The target was a RelE/ParE family toxin from a type II toxin-antitoxin system of Thermodesulfobacteriota, or possibly one domain of it: MKKVIFYETMAGKSPVEDFLDSLSSKQAQKAAWVFCLIEELQIVPTKYLKKLVDTDDIWEVRIDFANDIFRFLGFFDGAELIILNHSCPKTILQ

The starting design was a minibinder of 73 residues: MSAREEAAEMLEAIKSGDWGKNQIYFKKLLRIFKKDPELKEEFIKAAEDYLETSDDGEKKEMAEATLFILKQQ

Predicted structure:
């Protein structure tokens, strides 16, 4: 069973938790749901979790809510997925 | 709260598009459905019927994801 861990600095701060706290309640609820899904499923749909090609085994957590796109980058340490930070959301420039 | 009542709450979470409520019941239902395969099949059928009639993208995503999870068990 996988476990999702949010990276904490030596001071005990978590950039991921800080970002999640900045979201609306609905956005945060779906994010928590996606992380829970990643922990429970042996095979997670690429809609929610994808290994990035041509990287040093970096994984991207993918969360869409209405018109908002949230992405988090992390890596596996054994069965633990360590989420380092959110990445810049894709802009709706197209 | 009985197993049947908890399954009904999960179905209501799907029909209302409530991601937080869906998460709350999620792990508990996995344990319940392990012990009660008949209730699991009833829930799956109800969720599939809802999926066929809904036109709301968030509620359909929730139903599809929930069904995907249950069918991996």
């Amino acid at each position: 069973m996988k476990k999702v861990i949010f990276y904490e600095t030596m001071a005990g701060k978590s950039p991921v938790e800080d970002f999640l706290d900045s979201l609306s309640s609905k956005q945060a609820q779906k994010a928590a749901w996606v992380f829970c899904l990643i922990e429970e499923l042996q095979i997670v749909p690429t809609k929610y979790l994808k290994k990035l090609v041509d990287t040093d085994d970096i994984w991207e957590v993918r969360i869409d809510f209405a018109n908002d796109i949230f992405r988090f980058l992390g890596f596996f340490d054994g069965a633990e997925l360590i989420i380092l930070n959110h990445s810049c959301p894709k802009t709706i420039l197209q | 709260m009985s197993a049947r009542e908890e399954a009904a709450e999960m179905l209501e979470a799907i029909k209302s598009g409530d991601w937080g409520k869906n998460q709350i019941y999620f792990k508990k239902l996995l344990r319940i459905f392990k012990k009660d395969p008949e209730l699991k099949e009833e829930f799956i059928k109800a969720a599939e019927d809802y999926l066929e009639t809904s036109d709301d993208g968030e509620k359909k995503e929730m139903a599809e994801a929930t069904l995907f999870i249950l069918k991996q068990q």

The site centred on a target helix bearing Q29, K30, A32, W33, C36, L37 and E40, along with the following loop, from L41 to Y48, and F65 on a strand. The binder met it with its second and fourth helices. Every structure and change in binding described here was a model's prediction, and none was observed in an experiment.

The first round swapped E to R at position 61, in the binder's fourth helix. The glutamate had formed a salt bridge with the target's K30, lain against K47 and hydrogen-bonded to Y48. The variant ranked far worse than the start and could not be placed on the target with confidence. A positive side chain facing lysines probably turned attraction into repulsion.

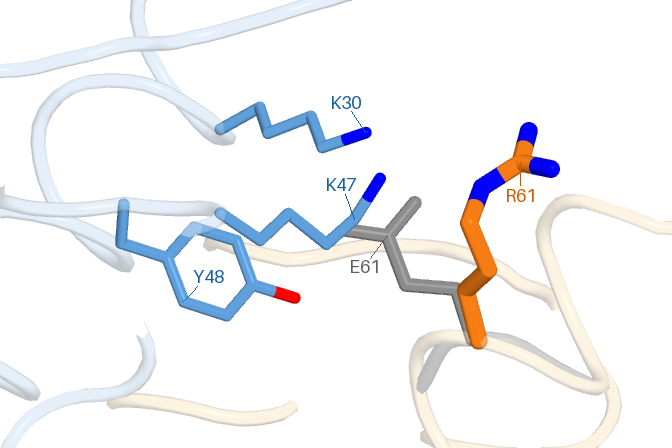
E to R at position 61, overlaid on the earlier pose near the target's K30, K47 and Y48, with the old side chain gray, the new one orange and target residues blue. Only one of the repeated predictions is pictured each time, with dashes for its possible hydrogen bonds; some don't hold up in repeat predictions, and the text doesn't count them.

Next came Q to H at position 73, the binder's last residue, which had no lasting contact with the target. This ranked better and became the best design so far. The histidine made no steady contact either. Elsewhere, binder F26 reached target W33, A65 reached L37, and E61 settled against Y48 while leaving K47; binder E58 lost its salt bridge to K30. Any benefit was presumably indirect, and the contacts did not explain how it arose.

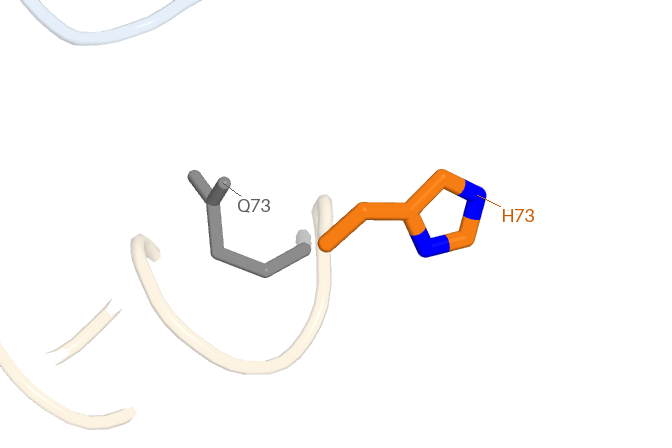
Q to H at position 73, with no target residue near enough to be drawn.

With H73 kept, round three tried E to D at position 61, where the glutamate now rested on the target's W33 and Y48 and still bonded to K30 and Y48. The swap was predicted to be strongly deleterious, and no reliable pose emerged. Aspartate keeps the charge but is a carbon shorter, so reach seemed to matter too.

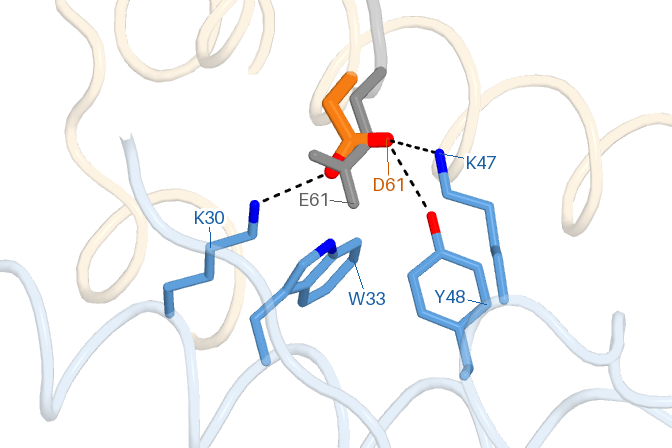
E to D at position 61, beside the target's K30, W33, K47 and Y48.

Round four swapped Q to M at position 72, at the end of the fourth helix. The glutamine had touched the target's L41 and hydrogen-bonded to the backbone of Q42 and I43. The result was a poorer predicted binder. Methionine lay against I43 without those bonds, and binder F26 slipped off target W33 and C36. The loop's exposed backbone apparently suited a polar partner.

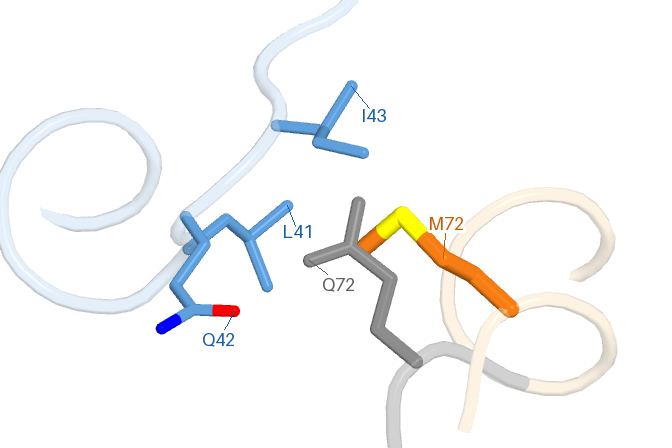
Q to M at position 72, with the target's L41, Q42 and I43.

In the second helix, round five swapped Q to K at position 23, which had lain across the target's A32, W33 and C36. This was expected to hurt. Lysine touched the same residues, though contacts faded elsewhere, including binder F26 with target W33. A charge may have been unwelcome on this largely nonpolar patch.

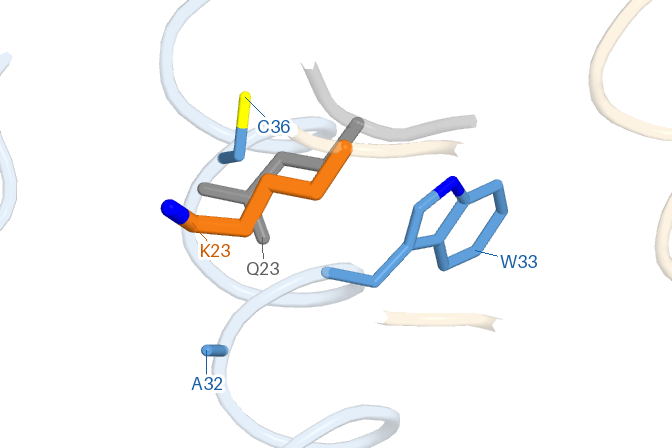
Q to K at position 23, facing the target's A32, W33 and C36.

Round six swapped E to F at position 58, in the fourth helix, where the glutamate leaned on the target's F65. The swap was predicted to diminish binding sharply, leaving the binder's placement uncertain. Pairing aromatic rings can look attractive, but the new ring may have been too bulky, and it removed a negative charge near the target's K30.

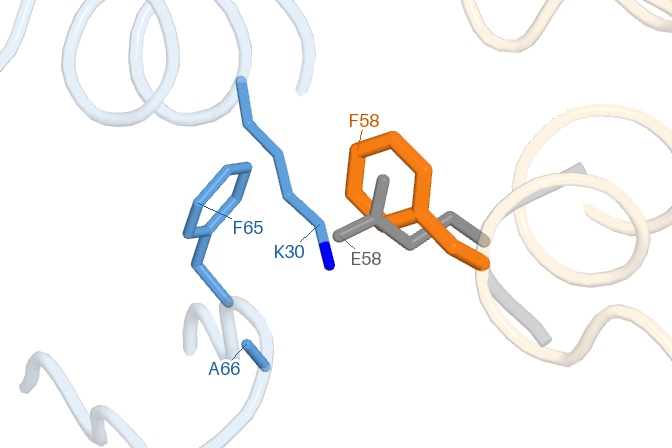
E to F at position 58, near the target's K30, F65 and A66.

Round seven brought F to Y at position 26, in the second helix. The phenylalanine had nestled among the target's W33, C36, L37 and E40. The variant ranked worse. Tyrosine hydrogen-bonded to the backbone of C36 and still touched E40, but left W33 and L37. The new bond probably did not repay the lost hydrophobic packing.

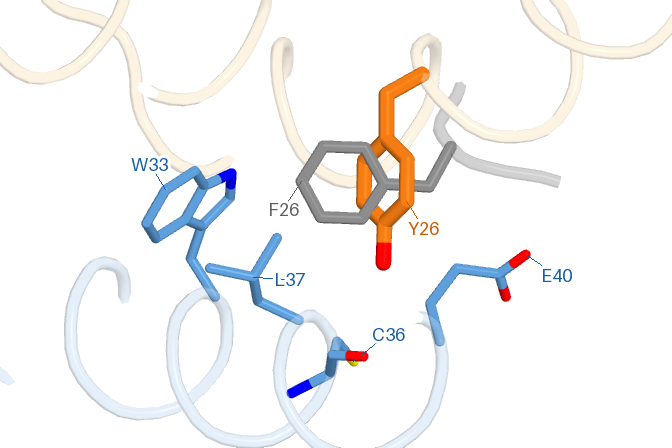
F to Y at position 26, among the target's W33, C36, L37 and E40.

Round eight combined F to L at position 26 with D to T at position 55. The binder's phenylalanine had occupied that same patch, while its aspartate sat in a loop without steady target contact. Together they were predicted to be deleterious. Neither new residue held on to the target, and binder Q72 loosened from target L41 and Q42. Leucine may have been too short, though the swaps' effects could not be separated.

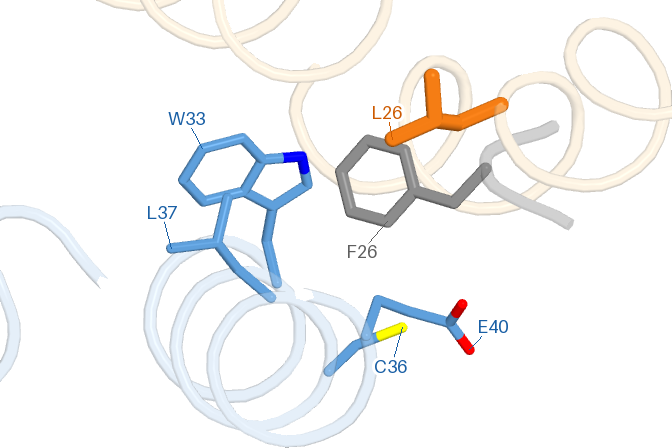
F to L at position 26, with the target's W33, C36, L37 and E40.

In round nine the swap was E to L at position 61, replacing the partner of the target's K30, W33 and Y48. This was a much poorer predicted binder, with no dependable pose. Leucine could in principle pack against aromatic rings, but it offers neither a salt bridge nor a hydrogen bond, which likely cost it.

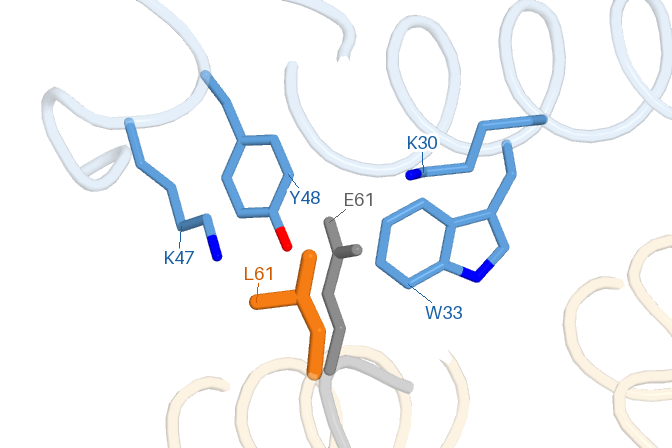
E to L at position 61, overlaid on the earlier pose by the target's K30, W33, K47 and Y48.

Round ten swapped D to A at position 18, a loop residue just before the second helix that only grazed the target's Q29. It ranked far worse, and the complex became uncertain. So faint a contact did not explain this. Aspartate often caps the start of a helix, and it may have steadied the binder that way.

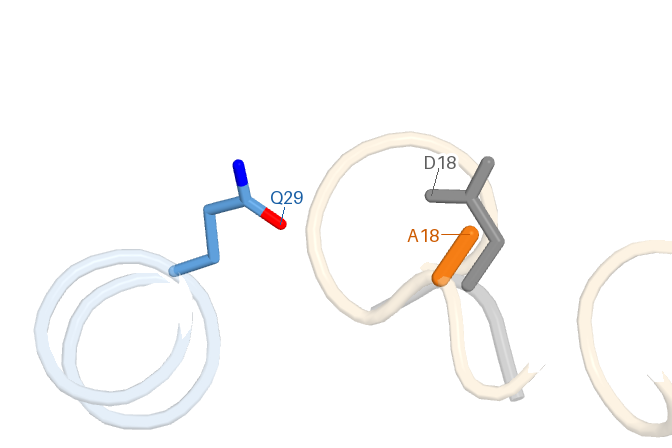
D to A at position 18, near the target's Q29.

Next door, round eleven swapped W to D at position 19. The tryptophan had rested on the target's Q29, K30 and W33. This was expected to hurt greatly, and no trustworthy pose was found. Even with K30 nearby, a small charged group probably could not replace the packing surface of a flat ring.

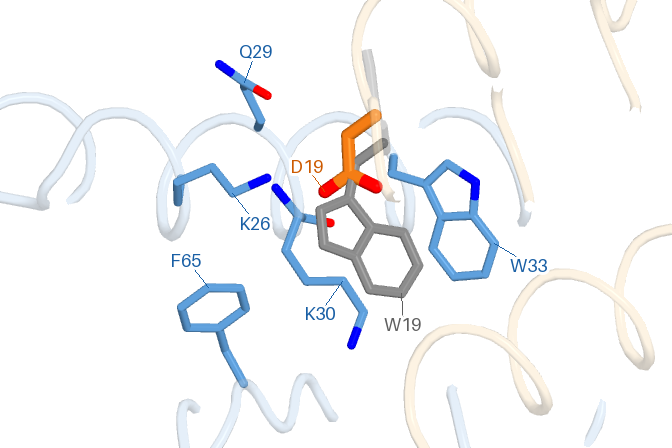
W to D at position 19, overlaid on the earlier pose with the target's K26, Q29, K30, W33 and F65.

Round twelve paired D to A at position 18 with E to P at position 61, replacing the residue that brushed target Q29 and the one bonded to target K30 and Y48. The pair ranked far worse and gave no convincing complex. Proline cannot make those bonds and tends to disrupt helices, but the alanine alone had already caused a large drop, so proline's share was unknown.

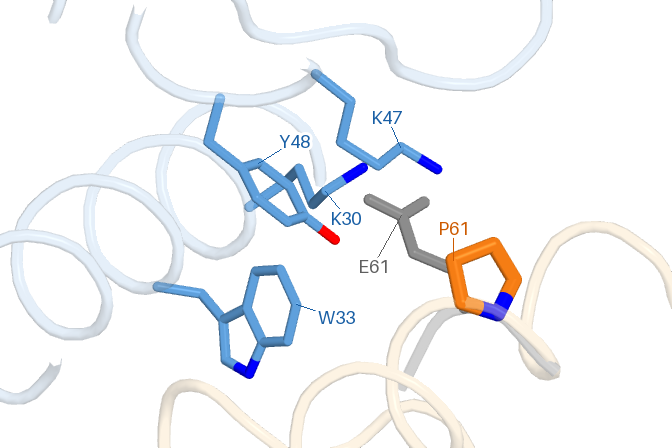
E to P at position 61, overlaid on the earlier pose beside the target's K30, W33, K47 and Y48.

Round thirteen swapped F to I at position 26, the ring lying against the target's W33, C36, L37 and E40. Binding was predicted to diminish greatly. Isoleucine made no lasting contact, and binder N22 stopped packing against W33. As with leucine, being hydrophobic seemed insufficient without the ring's reach and shape.

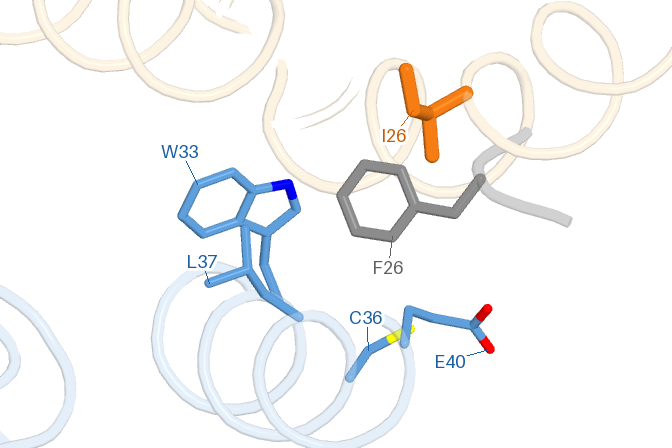
F to I at position 26, opposite the target's W33, C36, L37 and E40.

Round fourteen tried E to N at position 61, again replacing the side chain that linked the target's K30, W33 and Y48. The swap was predicted to be highly deleterious, with the pose left unresolved. Asparagine can hydrogen-bond, but it is short and neutral. Taken together, the variants here suggested a need for both glutamate's length and its charge.

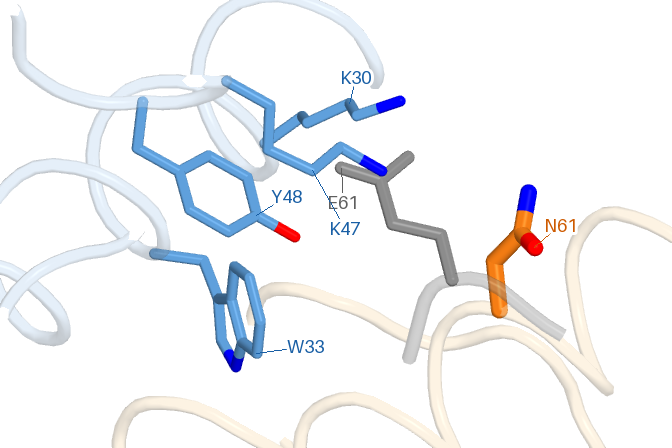
E to N at position 61, with the target's K30, W33, K47 and Y48.

Round fifteen swapped Q to N at position 23, where glutamine spanned the target's A32, W33 and C36. It ranked worse. Asparagine kept W33 and C36 but missed A32, while binder N22 lost packing on W33 and binder F26 lost it on W33 and C36. The shorter side chain probably covered too little of the patch.

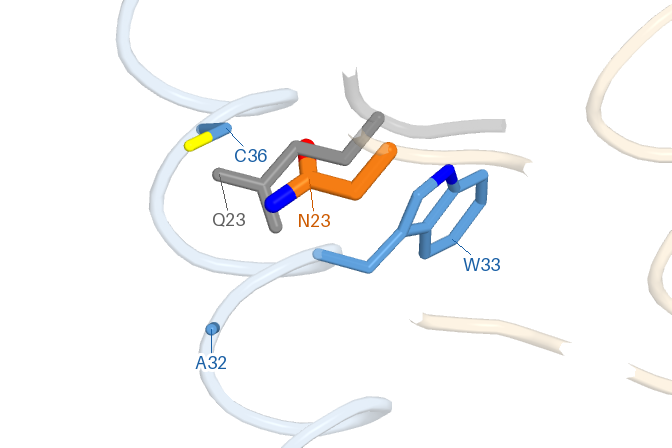
Q to N at position 23, by the target's A32, W33 and C36.

Round sixteen swapped N to Q at position 22, in the second helix, whose asparagine both touched and hydrogen-bonded to the target's W33. This was expected to hurt. Glutamine kept those interactions, but binder F26 left target W33 and L37, and binder A65 left L37. The extra length may have nudged its neighbours away.

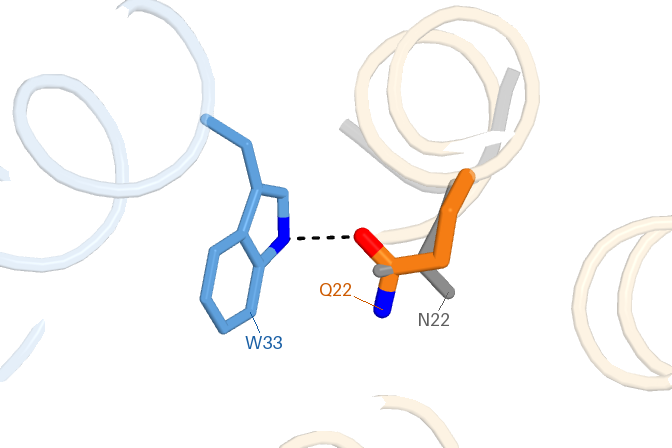
N to Q at position 22, against the target's W33.

In round seventeen came W to H at position 19, replacing the ring on the target's Q29, K30 and W33. The swap was predicted to boost binding, and this became the best design so far. Histidine kept those partners and added target F65. Binder M62 now met W33, Q23 hydrogen-bonded to its backbone, and E58 regained the salt bridge with K30, although N22 lost its packing on W33. A smaller ring may have preserved the flat surface that aspartate lacked while letting the helices settle closer.

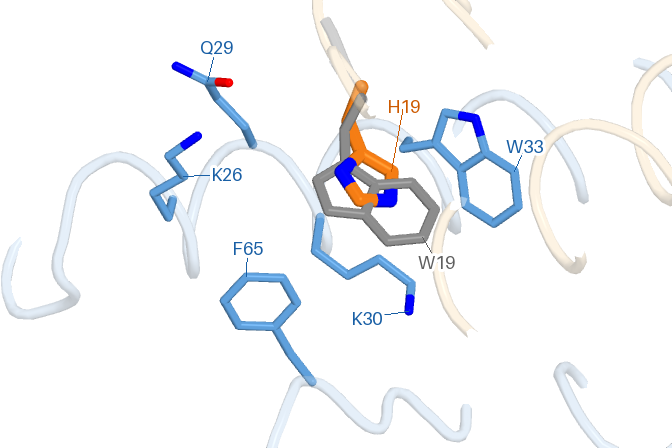
W to H at position 19, amid the target's K26, Q29, K30, W33 and F65.

Building on H19 and H73, round eighteen combined G to D at position 20 with Q to M at position 23, both in the second helix. The glycine had scarcely reached the target's Q29, and the glutamine had touched W33 and C36 and bonded to the backbone of W33. The pair made a better predicted binder and was kept. Aspartate lay against Q29, while methionine gave up the hydrogen bond and covered A32, W33 and C36. A long, uncharged side chain plausibly suited that patch, and aspartate may have steadied the start of the helix, but neither swap was tested alone.

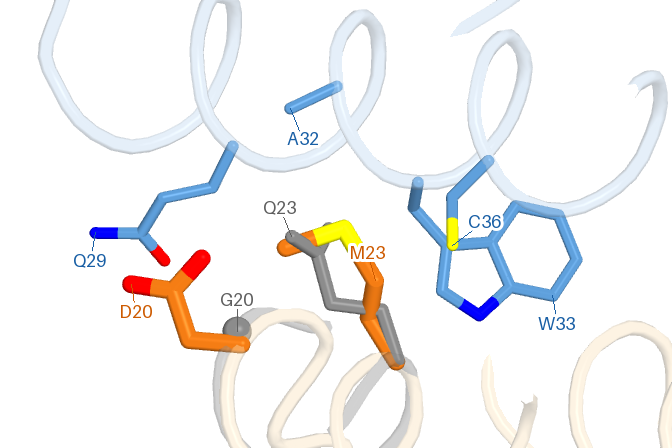
G to D at position 20 and Q to M at position 23, with the target's Q29, A32, W33 and C36.

That design, carrying H19, D20, M23 and H73, was the best overall. It ranked far better than the start, and its interface was predicted with confidence: MSAREEAAEMLEAIKSGDHDKNMIYFKKLLRIFKKDPELKEEFIKAAEDYLETSDDGEKKEMAEATLFILKQH

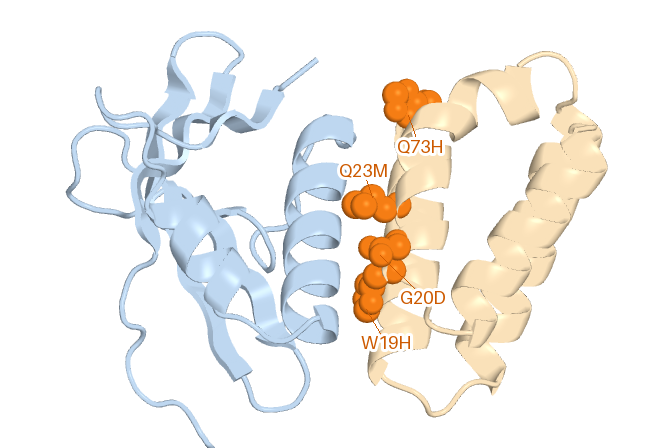
The final complex, with the target pale blue, the binder pale orange and the side chains that differ from the start as orange spheres.

The predictions favored a binder that surrounded the target's W33 and supplied negative charge to its K30. In the binder's second helix, that meant a compact ring at 19, asparagine at 22 to hydrogen-bond with W33, and phenylalanine at 26 against W33, C36 and L37. Position 23 did best with a long, uncharged side chain, methionine, in company with aspartate at 20.

In the fourth helix, the predictions favored glutamates at 58 and 61 facing target K30, with E61 also bonding to Y48, and glutamine at 72 for the target's loop backbone. Binder M62, A65, F68 and I69 supplied nonpolar packing, though none was varied. Aspartate at 18 and histidine at 73 were preferred despite little or no contact.

The changes to avoid, by these predictions, were altering the length or charge of E61, putting a bulky ring at 58, removing the ring at 19 or 26, or adding a hydroxyl at 26. Also disfavored were lengthening 22, shortening 23 or making it positive, and taking away the side-chain hydrogen bonds of 72.